A nanobody on the helical face of a phospholipase A2 domain

The surface covered by this nanobody was a largely helical face of a phospholipase A2 domain-containing protein from Lactobacillales. It mixed hydrophobic side chains with small polar ones and positively charged lysines.

The target sequence was: MERALFPIGAYGNYCGKGNNGWSVAPIDELDSACREYDKCFKGFTKDNRSCNKAFLTRLAPIIQKNNVSTTKGAYALAAFKLFSNFI

The starting nanobody was: EVQLVESGGGVVQPGGSLRLSCAASGSISGFLFMAWYRQAPGKQRELVALIISSGVTNSADSVKGRFTISRVNAKDTVYLQMNSLRPEDTALYYCYMLSLRSGNTYDYWGQGTLVTVSS

Predicted structure:
Amino acid sequence: MERALFPIGAYGNYCGKGNNGWSVAPIDELDSACREYDKCFKGFTKDNRSCNKAFLTRLAPIIQKNNVSTTKGAYALAAFKLFSNFI
Amino acid sequence: EVQLVESGGGVVQPGGSLRLSCAASGSISGFLFMAWYRQAPGKQRELVALIISSGVTNSADSVKGRFTISRVNAKDTVYLQMNSLRPEDTALYYCYMLSLRSGNTYDYWGQGTLVTVSS
């Protein structure tokens, strides 16, 4: 399912990528958060506020633990800022 | 339960400054982030600035360098310092908090405070 939910680019196996499978291991906790978001976002509804809020709760500790100068930290903060507009 | 109360809105000339305050009533010990949003007439609500519980802050590109979010732990209060105000900053400004408590997510919105930038 291709949603284009991450206009900020791709990361790992699940962030910003459409796929039909869940069997590939996430590469890290950020990628795992994206996989959980993708699982929550199964339908074709426009109103995904609960999934977006849950995603933000998973991103917050990642941002805390990873400096914004790193790829992971920068991506997590950019995603946080983006999805904060859809709550 | 938490209530958010904004204050500090008003009318100001272009180039002026205002400081918005958001006071939380009740415990905020589980908050994940607080933020300011704004909504101008005929536009969608947009993020202005955020502060994560770790202390990390970020501002929307449209206000970067002009608006600064900050937090005072002793008062459970979040501020938005707005400098170099422009007419396009005219909007209702809302305080928001997302918290995690016992594995559940709760969010809270303030009622909003009006900022008008005009000659």
């Amino acid at each position: 399912m291709e949603r284009a939910l991450f206009p900020i680019g791709a990361y790992g196996n699940y962030c910003g990528k459409g796929n039909n499978g869940w069997s590939v291991a996430p590469i890290d906790e950020l990628d795992s958060a994206c996989r959980e978001y993708d699982k929550c976002f199964k339908g074709f509804t426009k109103d995904n506020r609960s999934c977006n809020k849950a995603f933000l709760t998973r991103l917050a500790p990642i941002i805390q633990k990873n400096n914004v100068s790193t790829t992971k930290g920068a991506y997590a903060l950019a995603a946080f800022k983006l999805f904060s507009n859809f709550i | 339960e938490v209530q958010l109360v904004e204050s500090g809105g008003g009318v100001v000339q272009p180039g002026g400054s205002l400081r918005l305050s958001c006071a939380a009533s009740g415990s905020i010990s589980g908050f994940l982030f607080m933020a300011w949003y704004r909504q101008a007439p005929g536009k969608q609500r947009e993020l202005v600035a955020l502060i994560i519980s770790s202390g990390v802050t970020n501002s929307a590109d449209s206000v970067k360098g002009r608006f600064t979010i900050s937090r005072v732990n002793a008062k459970d209060t979040v501020y938005l310092q707005m400098n170099s105000l422009r007419p396009e900053d005219t909007a209702l400004y809302y305080c928001y908090m997302l918290s995690l408590r016992s594995g559940n997510t709760y969010d809270y919105w303030g009622q909003g405070t009006l900022v008008t930038v005009s000659s």

Residues are numbered sequentially along each chain, without an antibody numbering scheme. All structures here were computed, and each change in binding reflects how a structure prediction model judged the interface, so nothing was measured.

At the start, the binder's CDR1 lay against the target's L56, T57 and F80, its CDR2 reached I63, Q64, F80 and K81, and its CDR3 met K53, L56 and I87. Framework residues covered the target from K81 to I87. Each step made one swap in the parent, meaning the best design up to that point, and was compared with it.

We begin with L98→F, in CDR3. Once this variant was adopted, the binder was predicted to hold the target far more loosely. The leucine had rested against the target's K53 and L56, whereas with phenylalanine no reliable placement of the binder emerged. A broad, rigid ring may have been too much for that space.

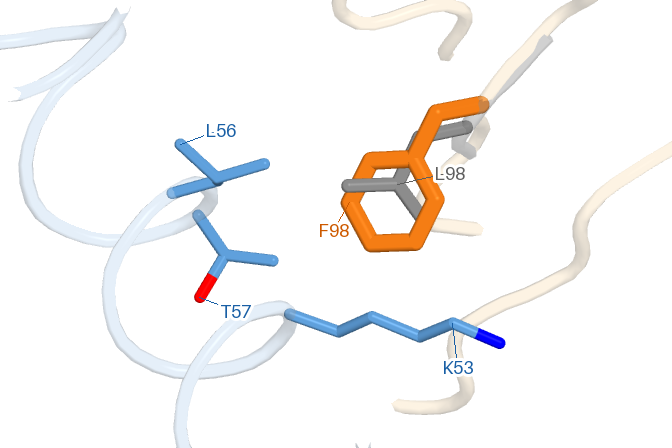
L98→F beside the target's K53, L56 and T57, with the old side chain in gray, the new one in orange and target residues in blue. These views use one predicted model apiece and draw its polar contacts as dashes; the description keeps to bonds found in a majority of the models.

Next came L50→I, in CDR2: a much worse binder, by prediction. Leucine had touched the target's F80, and the isoleucine variant could not be positioned with confidence. The two are equally large and similarly oily, but isoleucine branches closer to the backbone, so shape probably mattered here.

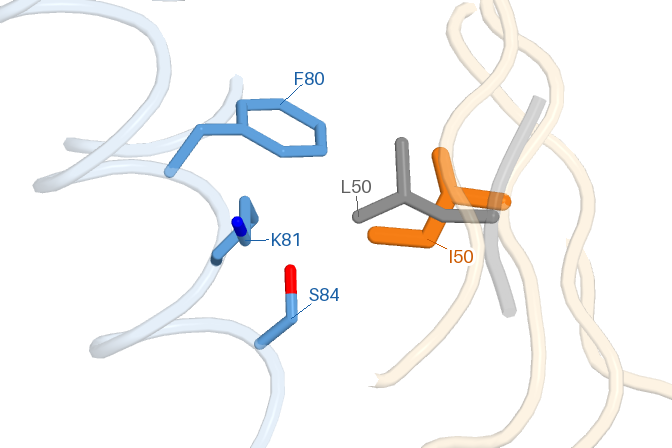
L50→I with the target's F80, K81 and S84.

For predicted binding, I52→V, also in CDR2, was detrimental. Isoleucine had lain against the target's I63 and F80. Valine, one carbon shorter, only grazed A60, I63 and Q64 and no longer reached F80, which suggests that the extra length filled a useful hydrophobic space.

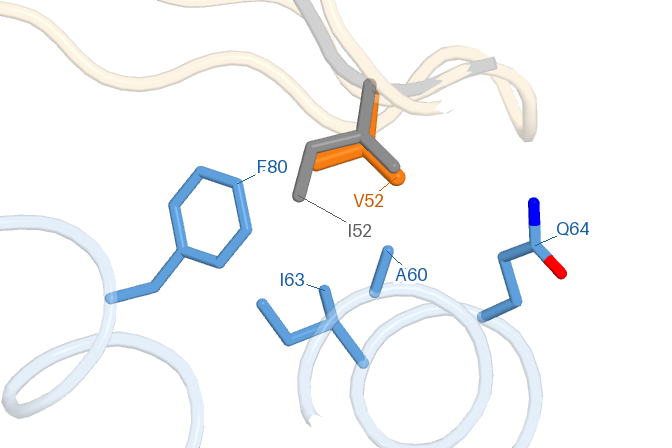
I52→V among the target's A60, I63, Q64 and F80.

With S54→D in place, the binder was expected to attach far more weakly. This CDR2 serine had sat against the target's Q64, and the aspartate left the arrangement of the complex uncertain. One possible reason is the cost of bringing a charge against a neutral partner.

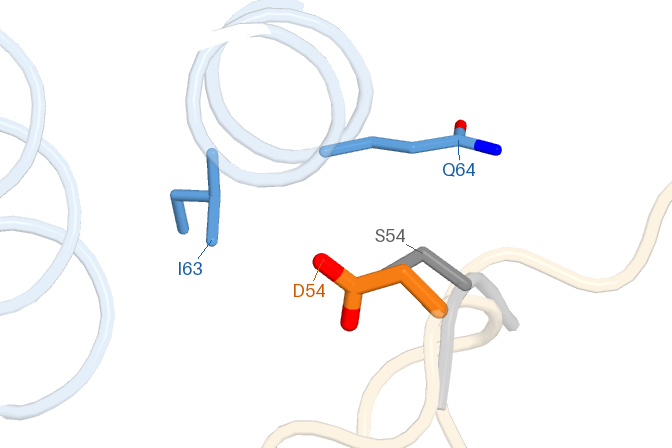
S54→D near the target's I63 and Q64.

The next step was F33→L, in CDR1: a much poorer binder in the model. The phenylalanine had contacted the target's L56 and F80. Leucine kept the hydrophobic character, yet gave no dependable binding geometry, perhaps because its shorter, forked side chain could not span the gap. The starting design was still the parent.

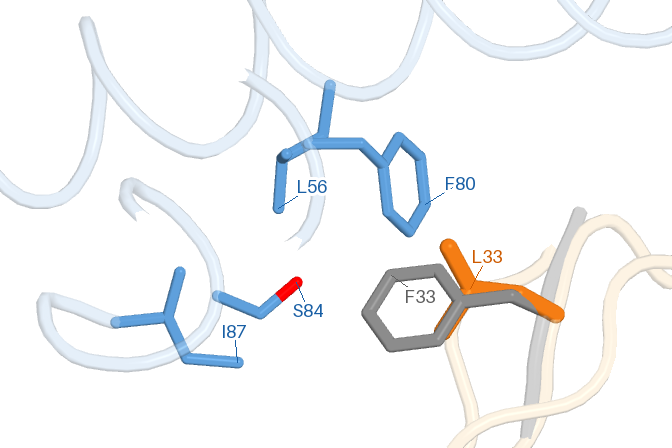
F33→L, with the variant laid onto the parent's pose, near the target's L56, F80, S84 and I87.

For computed binding, F33→M was beneficial. Methionine kept the contact with the target's F80 and gave up the one with L56, while the binder's L98 gained a contact with T57. Being long, unbranched and flexible, methionine plausibly offered reach that leucine lacked, with less bulk than phenylalanine. This variant became the parent.

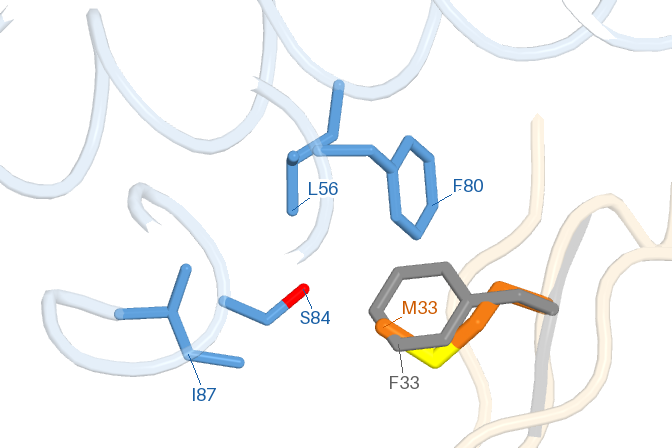
F33→M with the target's L56, F80, S84 and I87.

Once L98→H was introduced, the modelled grip on the target was far looser. In this parent the leucine lay on the target's L56 and T57, and with histidine the binder found no convincing position. Like phenylalanine, histidine brought a flat ring, and its polarity was probably a further mismatch beside L56.

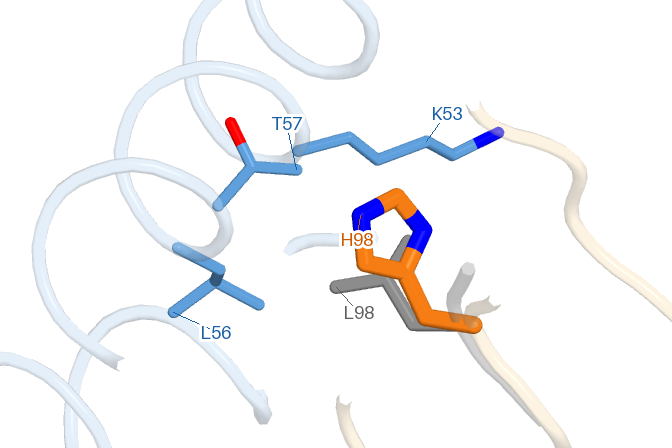
L98→H, with the variant laid onto the parent's pose, beside the target's K53, L56 and T57.

Then L32→V, in CDR1: a better binder, as predicted by the model. Leucine had touched the target's T57 and A60, while valine touched T57 and F80, and the binder's L98 picked up K53 again. The gain came despite the loss of hydrogen bonds from the binder's L47 backbone to the target's N85, and from the binder's N58 and S59 backbone to K81. The smaller side chain may have let the hydrophobic surfaces settle together more closely. The new parent carried F33→M + L32→V.

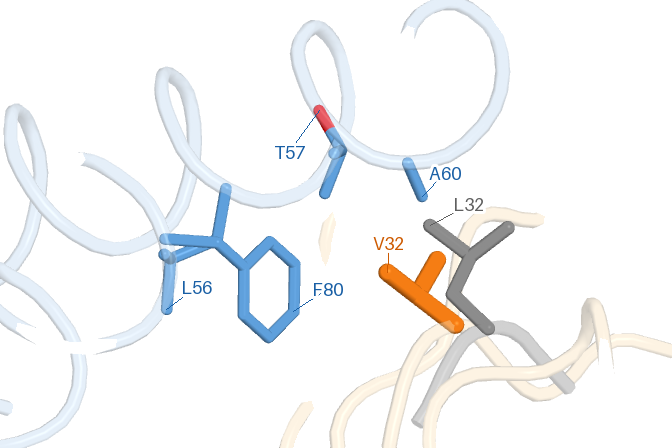
L32→V among the target's L56, T57, A60 and F80.

For expected binding, V32→Y was unfavorable. Where valine had met the target's T57 and F80, tyrosine kept no stable contact, and the binder shifted. Its F31 moved onto the target's A60, I63 and Q64, but its L50 and I52 came off F80 and its S54 left Q64. Taken with the previous step, this suggests that position 32 had little room to spare.

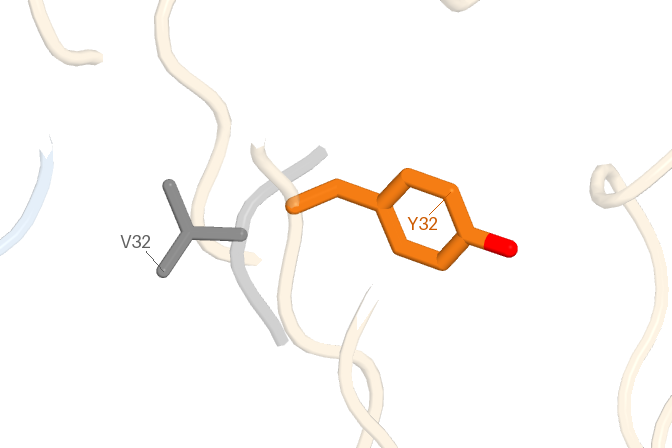
V32→Y, with the old binder laid onto the new pose and no target residue close enough to be drawn.

When Y96→E was made in CDR3, the binder was predicted to bind far less tightly. Tyrosine had leaned on the target's I87. Glutamate instead formed a salt bridge with K53 in a shifted pose, in which the binder's Y37 lost its hydrogen bond to the target's S84 backbone and the binder's N58 left K81. The new charge pair apparently could not repay those losses, even though the binder's R45 also moved away from the like-charged R49 of the target.

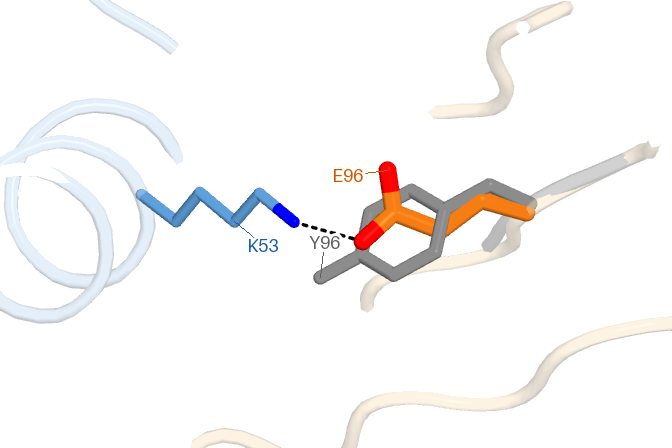
Y96→E, with the old binder laid onto the new pose, beside the target's K53.

Back at position 98 came L98→I: a weaker binder, according to the prediction. Leucine had touched the target's K53, L56 and T57, whereas isoleucine touched L56 and F80, and the pose slid. The binder's V32 traded T57 for A60, I63 and Q64, its L50 lost F80, and its S54 lost Q64. Staying aliphatic seemed to cost less than a ring had, but moving the branch point was still enough to disturb the fit.

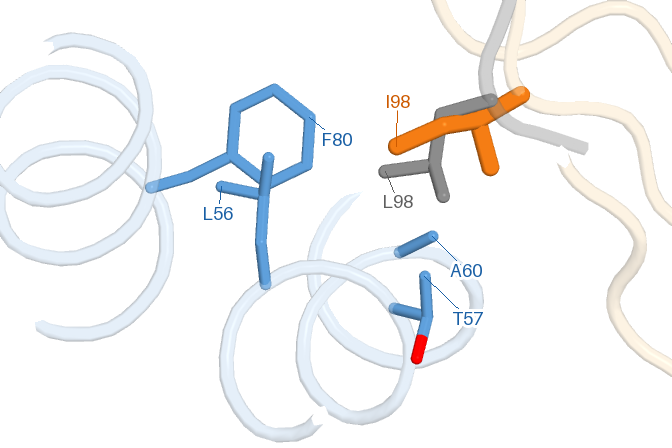
L98→I, with the old binder laid onto the new pose, near the target's L56, T57, A60 and F80.

For modelled binding, V56→P, in CDR2, was harmful. Valine had rested on the target's L77, and proline only brushed L77 and K81. Here too the binder's V32 moved from T57 to A60, I63 and Q64, while its L50 and S54 lost their holds on F80 and Q64. Proline restricts the backbone, so it may have altered the loop as well as thinning the local contact.

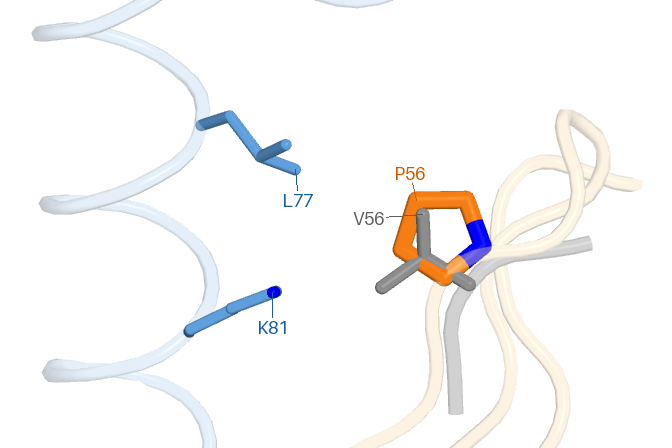
V56→P, with the old binder laid onto the new pose, near the target's L77 and K81.

With N58→D adopted in CDR2, the binder was expected to bind about as before. Aspartate kept the asparagine's contact with the target's K81 and added a salt bridge to it. The backbone hydrogen bonds from the binder's L47 to N85 and from its S59 to K81 returned, and its Y37 gained a contact with S84. These additions do not explain the flat result, although charge pairs exposed to water often yield little. The parent kept its asparagine.

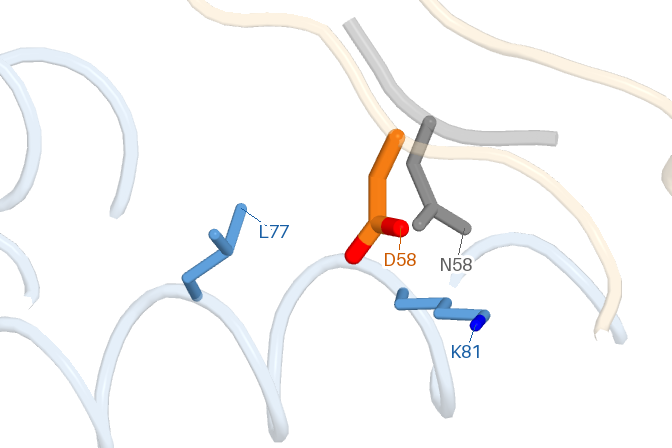
N58→D with the target's L77 and K81.

Next was L100→R, in CDR3: essentially no change in predicted binding. Arginine preserved the leucine's contact with the target's T57 and added a hydrogen bond to it, but also brought a positive charge close to the target's R58. The two effects may have cancelled, and the swap was not carried forward.

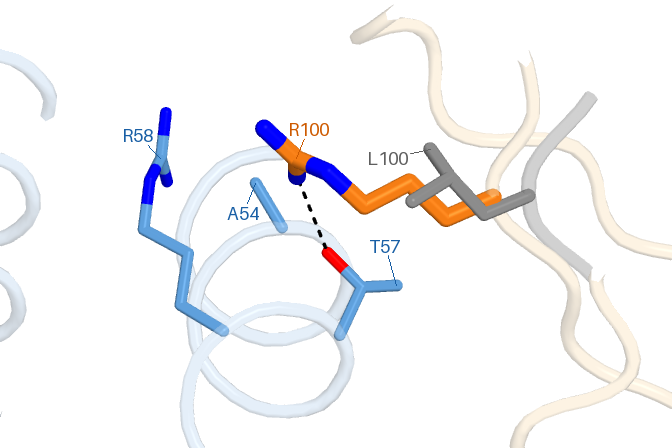
L100→R beside the target's A54, T57 and R58.

For binding as computed, D107→R, in CDR3, was severely detrimental. Aspartate had lain against the target's K53 and formed a salt bridge with it. With arginine the binder took a different pose, in which the new side chain hydrogen bonded to the backbone of the target's I63 and N66. Turning attraction to K53 into repulsion probably undid the original arrangement.

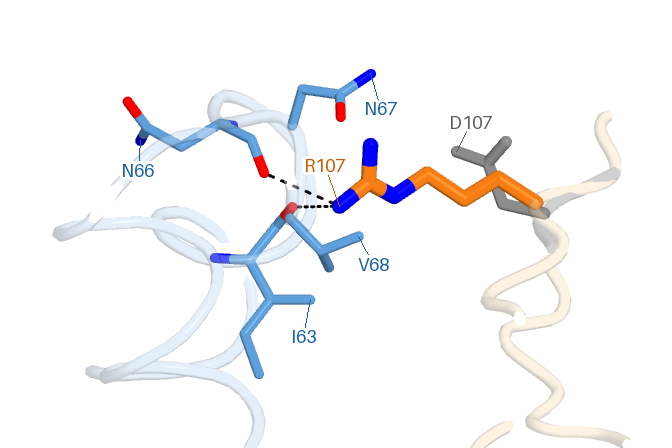
D107→R, with the old binder laid onto the new pose, near the target's I63, N66, N67 and V68.

Once L98→D was in place, the predicted hold on the target was much weaker. Aspartate touched and hydrogen bonded to the target's T57 but lost the leucine's contacts with K53 and L56. The pose shifted, taking the binder's M33 from F80 to L56 and breaking the hydrogen bond from its Y37 to the S84 backbone. New contacts from the binder's L47 to I87 and from its L50 to S84 did not compensate. A short, charged side chain seemed a poor substitute for leucine's nonpolar surface.

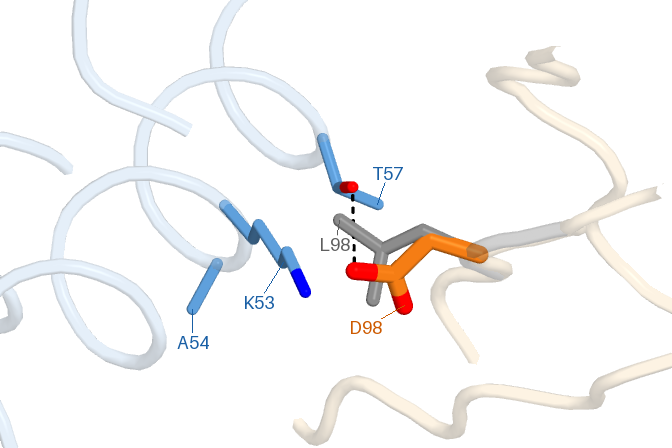
L98→D, with the old binder laid onto the new pose, beside the target's K53, A54 and T57.

Then D107→G: a far worse binder, in the prediction. Glycine removed the side chain that had paired with the target's K53, and no trustworthy pose was found. Since glycine brings no repelling charge, this suggests that the aspartate itself was valuable, though added backbone flexibility may also have contributed.

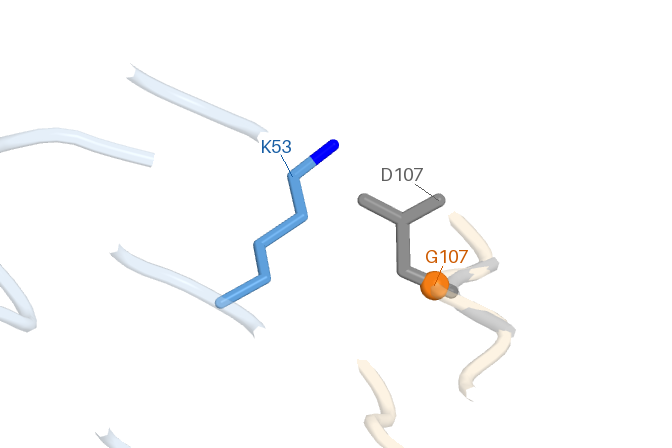
D107→G, with the variant laid onto the parent's pose, near the target's K53.

The best design overall was therefore L32→V + F33→M. It was predicted to bind far better than the starting nanobody, and its interface was modelled with confidence.

Its sequence was: EVQLVESGGGVVQPGGSLRLSCAASGSISGFVMMAWYRQAPGKQRELVALIISSGVTNSADSVKGRFTISRVNAKDTVYLQMNSLRPEDTALYYCYMLSLRSGNTYDYWGQGTLVTVSS

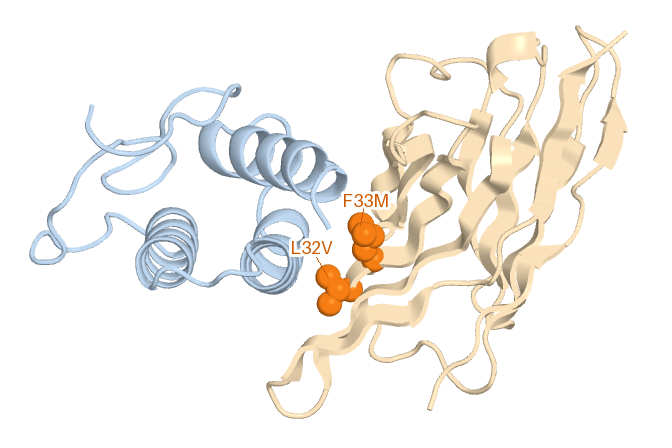
The whole final complex, with the target in pale blue, the binder in pale orange and the side chains changed by L32→V + F33→M as orange spheres.

So what did this target want from a binder? The predictions favored a closely fitted hydrophobic cluster around the target's F80, built from a compact valine at binder position 32, a flexible methionine at 33, leucine at 50 and isoleucine at 52. They favored leucine at 98, against the target's K53, L56 and T57, over every replacement tried, and aspartate at 107 to pair with K53. Around this core they preferred the binder's small, neutral S54 beside Q64, its V56 against L77 and its Y96 against I87. The binder's framework residues Y37, L47 and W109 covered S84 and I87 but were never varied.

The predictions argued against a ring at binder position 98 or a tyrosine at 32, leucine at 33, a shorter side chain at 52, proline at 56, negative charge at 54, 96 or 98, and removal or reversal of the charge at 107. Even exchanging leucine for isoleucine was costly at 50 and 98. Positions 58 and 100 each accepted a charged residue without any clear gain, so on this surface the predictions rewarded a good fit of shapes more than extra polar bonds.